Mutations in a minibinder against a bacterial pleckstrin homology domain-containing protein

The target, from a bacterial pleckstrin homology domain-containing protein, had the sequence: MGFFGKDNRGNENPFFKEFLLDGEEILCSFKGVRDELVFTPSRIIMMNAQGLTGKKKEFRFFQYSKINSYAIQNSGTFDLDSEIKLVIGSVEYEFGLGKGVDVISIGKLMSGLIQ

The starting minibinder, 94 residues long, was: ERRIRVRPRRGPDGSFADLLAKFLIESEEAVRRLAARLARRGYRLRVRRFLEGPGVLRMVFHVTPAGEEEEEEEWEEDENYIETEYVAPELAAQ

Co-folded model of the target and the binder:
């Protein structure tokens, strides 16, 4: 879980490019203090800096084909944080999104990719 | 060059180890390219791969100077993972 407060497209950590498949592009990305969240046509990739020294980088790869369901929770006011919930198997994952993030566009993107 | 250490699940069917091996194959080329770049700069790369759920691969990358071996205490003890250590071929040949 992470909090991703701002649009980071084009400024992603270069480690993401190491994991992209041939022809796979970053559709959108978001950055928090220690975290980055990236959407591609086939998966969501999340990176977290770990440990006191930050020498460990943790990557989680969420495949759209394995998502059972998802939900987008809007706070009901346009200046408050939102979140995305993914259900994969019996496990629920949550991503916090800052008020500057267009969660409606993310929801449309995910609806088109989760088939 | 790489060395692979596997801490397989002790489950009755061994399915966890098979799933981790599949995910290792799918990510291997990217990790090998990164490891080669790090090795040229004098760094060793260790990667632990965990299967957190049926569709969630978690990878933890640990980068240390090639002549240093004191980072073992930073690893959390987990029951099931595949660990791969990548070293420079010229250093391994000496």
């Amino acid at each position: 879980m992470g909090f991703f407060g701002k649009d980071n497209r084009g400024n992603e950590n270069p480690f993401f490019k190491e994991f992209l498949l041939d022809g796979e592009e970053i559709l959108c990305s978001f950055k928090g203090v220690r975290d980055e969240l990236v959407f591609t046509p086939s998966r969501i990739i999340m990176m977290n800096a770990q440990g006191l020294t930050g020498k460990k980088k943790e990557f989680r790869f969420f495949q759209y084909s394995k998502i059972n369901s998802y939900a987008i929770q809007n706070s009901g006011t346009f200046d408050l944080d939102s979140e995305i919930k993914l259900v994969i198997g019996s496990v629920e994952y949550e991503f916090g999104l800052g008020k500057g993030v267009d969660v409606i566009s993310i929801g449309k993107l995910m609806s088109g990719l989760i088939q | 060059e790489r060395r692979i250490r596997v801490r397989p699940r002790r489950g009755p069917d061994g399915s966890f180890a098979d799933l981790l091996a599949k995910f290792l194959i799918e990510s291997e080329e990217a990790v090998r390219r990164l490891a080669a770049r790090l090795a040229r700069r004098g760094y060793r790369l260790r990667v632990r791969r965990f299967l957190e759920g049926p569709g969630v691969l978690r990878m933890v990358f640990h980068v240390t100077p090639a002549g240093e071996e004191e980072e073992e205490e930073e690893w959390e003890e987990d029951e099931n993972y595949i660990e791969t250590e990548y070293v420079a071929p010229e250093l391994a040949a000496q």

The target site combined helical residues, including Phe15, Glu18 and Phe19, with a strand from Lys56 to Phe62 that mixes charged and aromatic side chains, and the nearby Ile88 and Tyr93. All structures and binding outcomes here were predicted by computer, not measured.

The first mutant, L34Y/H62E, altered the first helix and third strand of a starting design that could not be placed reliably on the target. It was predicted to bind better and was kept. Tyr34 now rested against target Phe15 and Glu62 against target Lys56, so aromatic packing, complementary charge or both may have helped.

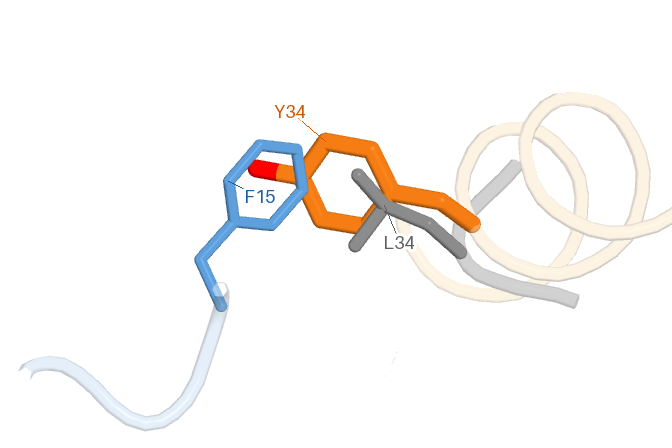
L34Y beside target Phe15, with the old side chain gray, the new one orange and the target blue. These views use one predicted model apiece and draw its polar contacts as dashes; the description keeps to bonds found in a majority of the models.

F61I replaced a strand residue that touched target Phe15, Phe19 and Phe59 and shared a backbone hydrogen bond with Lys57. Computed binding went up, and the mutation was retained. Isoleucine preserved these contacts, while binder Phe23 reached target Phe61. The smaller side chain perhaps fitted the aromatic cluster more comfortably.

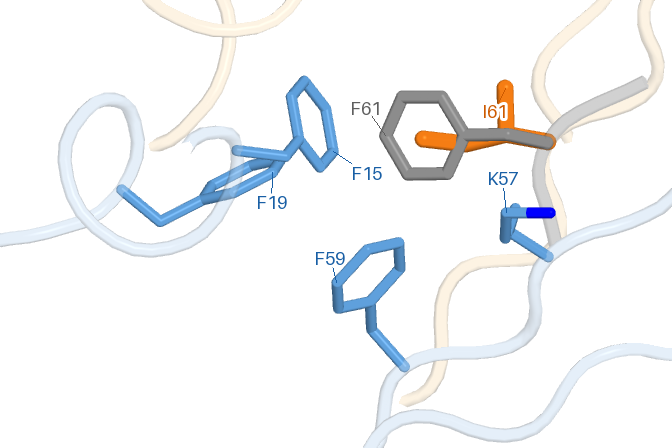
F61I with target Phe15, Phe19, Lys57 and Phe59.

R33K/V56W/L57W changed Arg33, hydrogen-bonded to the target's Glu18 backbone; Val56, nestled among target Arg60, Phe62, Ile88 and Tyr93; and Leu57, paired with target Phe61. Predicted affinity was far lower, and no reliable pose remained. The tryptophans may have crowded the paired strands, although their effect was not separated from that of Lys33.

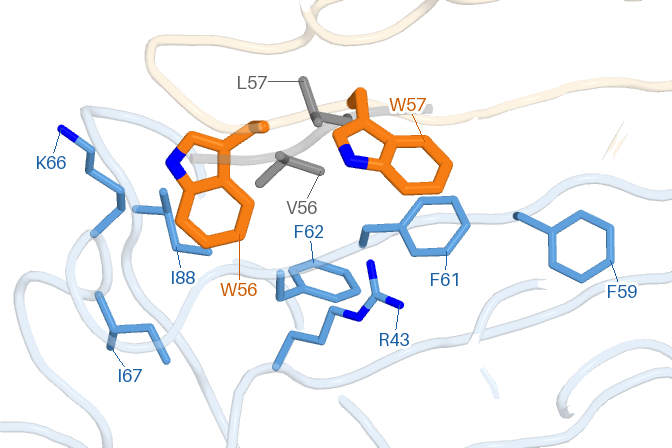
V56W/L57W overlaid on the earlier pose, with target residues including Phe61, Phe62 and Ile88.

In V31A/E52V, the original valine touched target Phe19, while the glutamate formed a salt bridge with target Arg60 and a hydrogen bond with Tyr93. By the model, this mutant was much less likely to bind. It lacked a dependable pose, plausibly because alanine offers less packing and valine cannot replace those polar bonds.

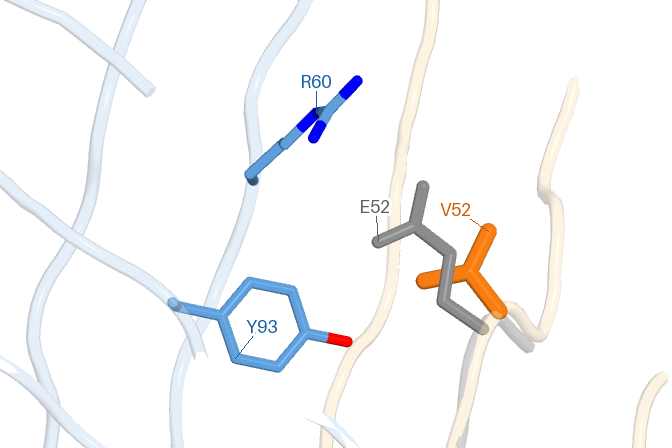
E52V with target Arg60 and Tyr93.

R58V/V63A altered two strand residues: Arg58, salt-bridged to target Glu58 but close to target Arg60, and Val63, backbone-bonded to target Lys55. The pair was predicted to boost binding and was carried forward. Val58 lay against Arg60, and Ala63 kept the backbone bond. Relief of charge repulsion was one possible cause, but the gain could equally have come from Ala63.

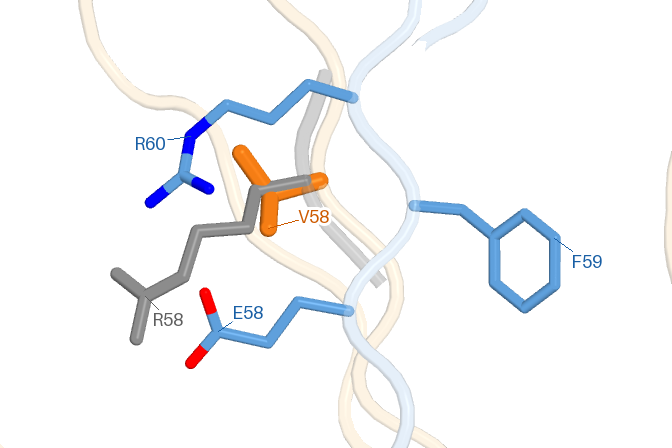
R58V with target Glu58, Phe59 and Arg60.

E52K/P54V/A63P replaced the binder's partners for target Arg60 and Tyr93 (Glu52), Gly89 (Pro54) and Lys55 (Ala63). Computed binding went down sharply. The pose shifted, Lys52 and Val54 made no lasting contact, and Pro63 touched Lys55 without the backbone bond. Lysine would tend to repel Arg60, and proline lacks the amide hydrogen used in strand pairing, so either could have contributed.

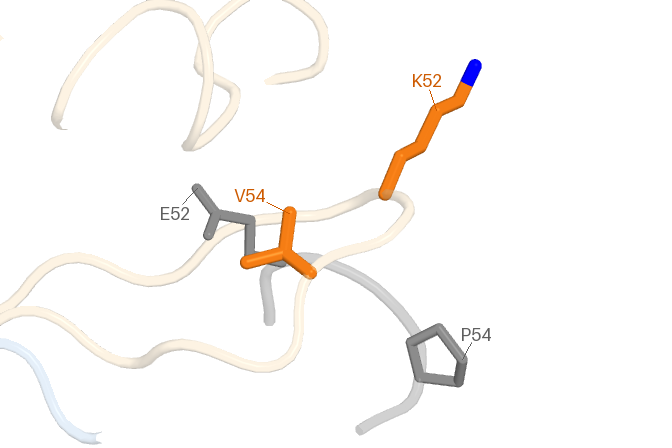
E52K/P54V, with the old binder overlaid on the new pose.

L57M/P65A changed Leu57, which lay against target Phe61, and Pro65, which grazed target Lys55. Predicted affinity was about the same, and neither mutation was kept. Ala65 had no stable contact, while methionine reproduced leucine's packing and backbone bond, suggesting that a similarly sized hydrophobic residue sufficed.

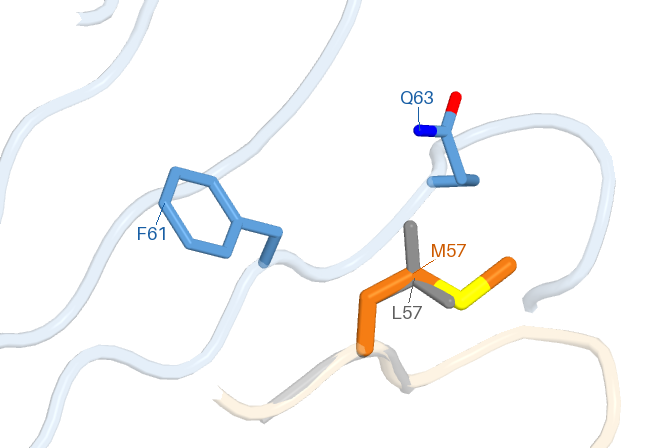
L57M with target Phe61 and Gln63.

R5V/G53N involved two strand residues with no persistent target contact. The mutant was predicted to bind better and became the best design so far. Asn53 hydrogen-bonded to target Tyr93, and binder Gly55 gained a backbone bond with target Gln63. These bonds offered the likelier explanation, since Val5 remained unengaged, but neither mutation was tried alone.

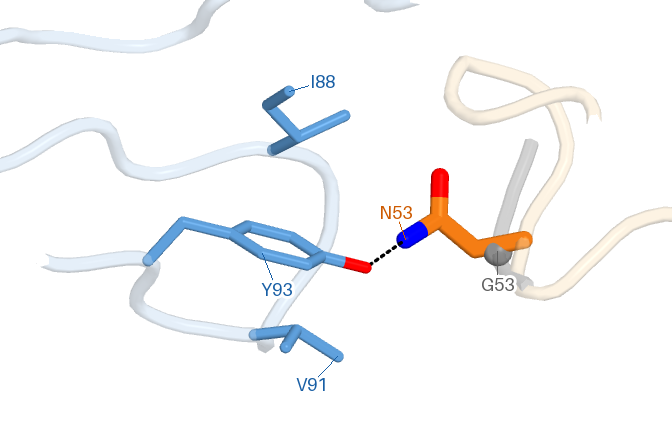
G53N with target Ile88, Val91 and Tyr93.

S27T/A30P/V58R changed the helix at Ser27, which had no steady partner, and Ala30, which touched target Phe19, along with strand residue Val58, by then against target Glu58 and Arg60. Predicted affinity was higher, and all three were adopted. Thr27 reached Phe19, Pro30 covered both Phe19 and target Glu18, and Arg58 recovered its salt bridge. Fuller helix packing may have been responsible, and the return of arginine cautioned against crediting the earlier gain to its removal.

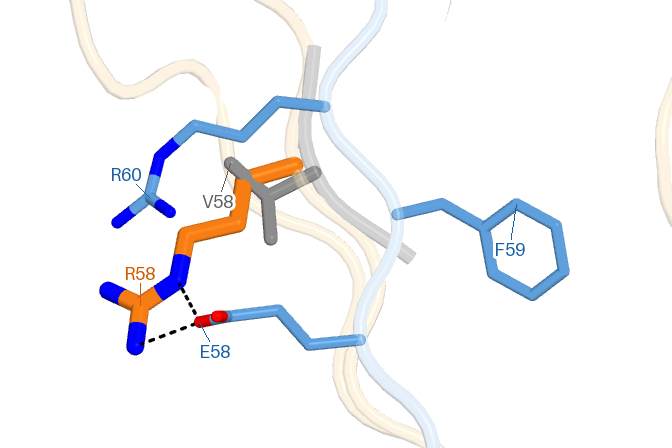
V58R with target Glu58, Phe59 and Arg60.

T27D/E62T replaced residues resting on target Phe19 and Lys56, respectively. It was predicted to diminish binding greatly. Asp27 lost its contact, binder Phe23 left target Phe61, and Thr62 only brushed target Lys55 and Lys56. A carboxylate is costly to bury and probably suited the aromatic patch poorly, though Thr62 may have shared the blame.

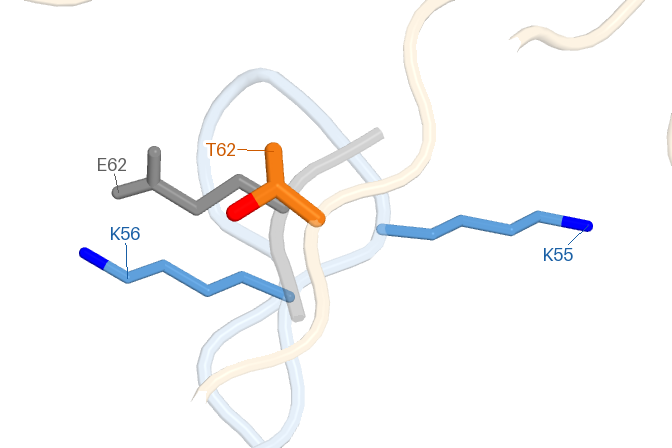
E62T with target Lys55 and Lys56.

Y43L/R58G removed a tyrosine lying against target Lys55 and the arginine bridged to target Glu58. Computed binding went down. Leu43 made no lasting contact, and Gly58 scarcely reached target Phe59 and Arg60. Beyond these losses, the flexibility of glycine may have loosened the strand.

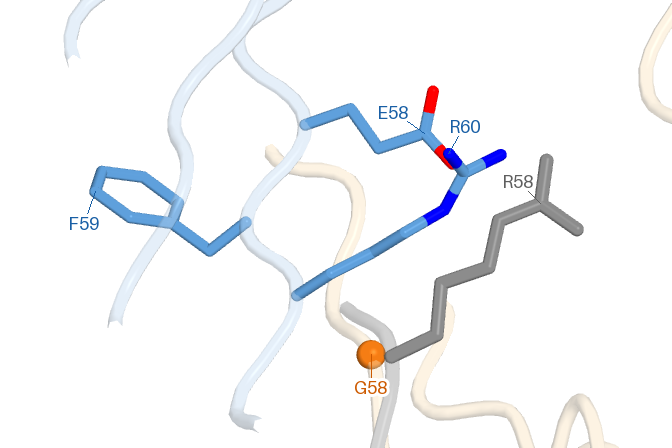
R58G with target Glu58, Phe59 and Arg60.

E62L changed only the glutamate beside target Lys56. Computed binding was essentially unchanged, and Glu62 stayed. Leucine made glancing contact with target Lys55 and Lys56, implying that a negative charge was dispensable here and making Asp27 the stronger suspect in T27D/E62T.

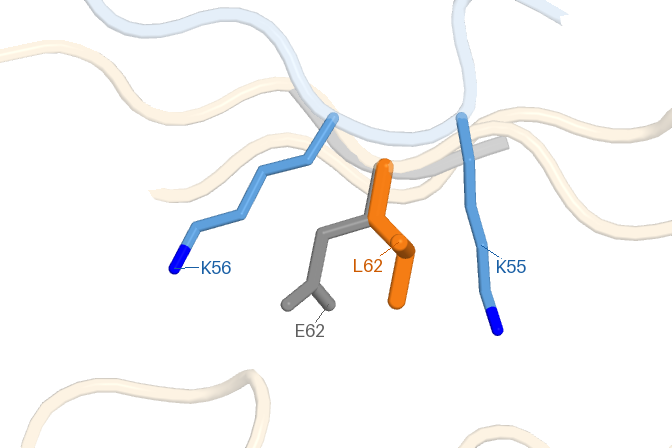
E62L with target Lys55 and Lys56.

F23L/T27S/V31F reworked the helix, where Phe23 met target Phe61, and Thr27 and Val31 met target Phe19. This mutant was predicted to bind far worse. Phe31 still touched Phe19, but Leu23 and Ser27 disengaged, and binder Arg33 lost its salt bridge to target Glu18. Shrinking two side chains while enlarging a third probably spoiled the helix's fit.

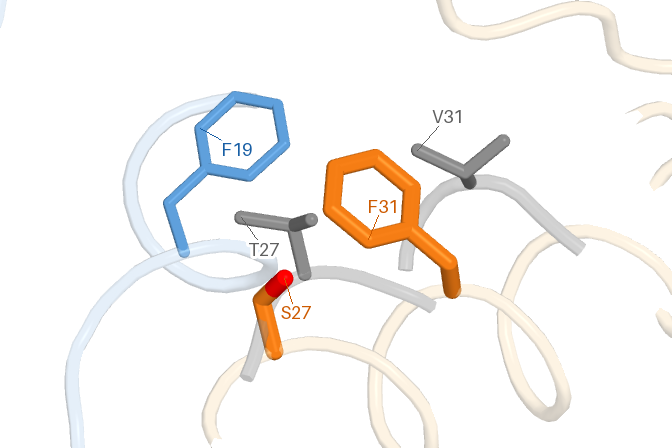
V31F/T27S with target Phe19.

P30A/L57G trimmed the proline over target Glu18 and Phe19 and the leucine against target Phe61. The model rated it less likely to bind. Ala30 retained only Phe19, which binder Thr27 and Val31 no longer touched, and Gly57 kept only its backbone bond. Strand pairing apparently could not compensate for lost side-chain packing.

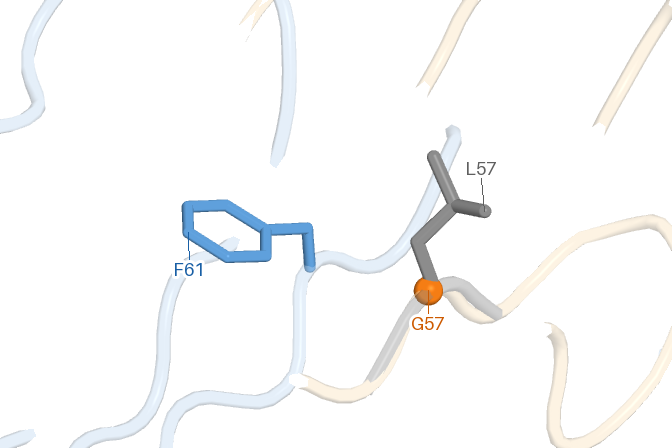
L57G with target Phe61.

F16Q altered a loop residue with no regular target partner. Predicted affinity hardly moved, and the mutation was not adopted. Glutamine likewise made no stable contact, consistent with a position outside the interface.

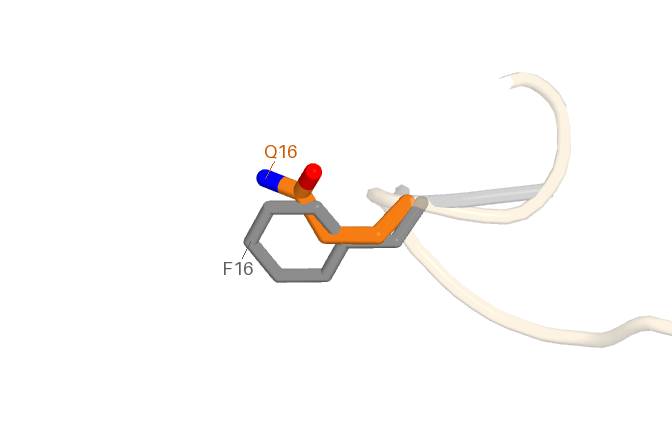
F16Q in the binder.

P12V/E62L combined a change at another unengaged loop position with replacement of the glutamate next to target Lys56. It was predicted to bind worse. Val12 found no partner, Leu62 lay against Lys56, and binder Glu74 gained a hydrogen bond to that lysine, so the contacts did not explain the decline. Because E62L alone had been neutral, losing proline's rigidity may have mattered.

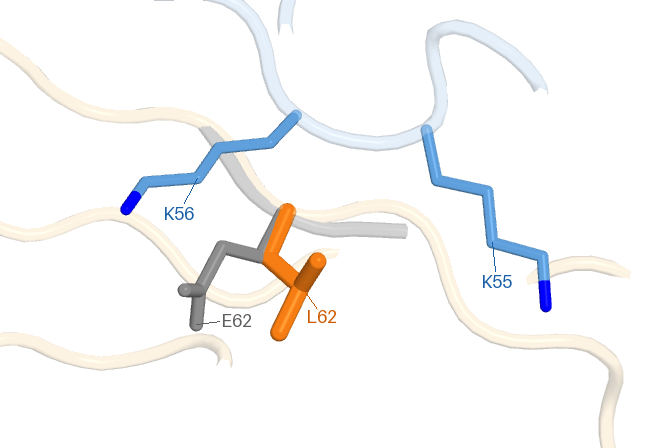
E62L beside target Lys55 and Lys56.

The best design overall emerged from the S27T/A30P/V58R step and was predicted to bind far better than the start, with a confidently modelled interface. It carried R5V/S27T/A30P/L34Y/G53N/F61I/H62E/V63A, giving the sequence: ERRIVVRPRRGPDGSFADLLAKFLIETEEPVRRYAARLARRGYRLRVRRFLENPGVLRMVIEATPAGEEEEEEEWEEDENYIETEYVAPELAAQ

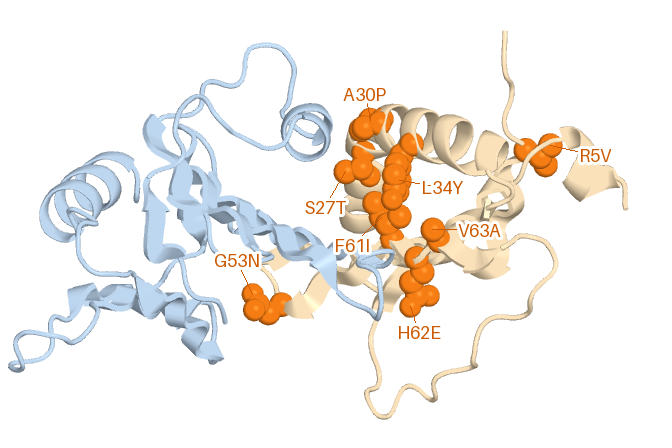
The final complex, with the target pale blue, the binder pale orange and side chains differing from the start as orange spheres.

The predictions favored a binder that paired its backbone with the target's strand, through binder positions 55, 57, 59, 61 and 63, and covered the adjoining aromatic surface with moderately sized hydrophobic residues: Val56, leucine or methionine at 57, Met59 and Ile61. On the helix, they favored compact Thr27, Pro30 and Val31 around target Phe19, flanked by aromatic Phe23 and Tyr34 against target Phe61 and Phe15. Polar contacts completed the interface, with binder Arg33 and Arg37 bridging to target Glu18, Glu52 to target Arg60, and both Glu52 and Asn53 bonding to target Tyr93. Binder position 58 accommodated arginine or valine, and position 62 glutamate or leucine. Although the evidence came from combined mutations, the predictions argued against bulky aromatics at 31, 56 and 57, negative charge at 27, loss of the acid at 52, glycine at 57 or 58, and proline at 63.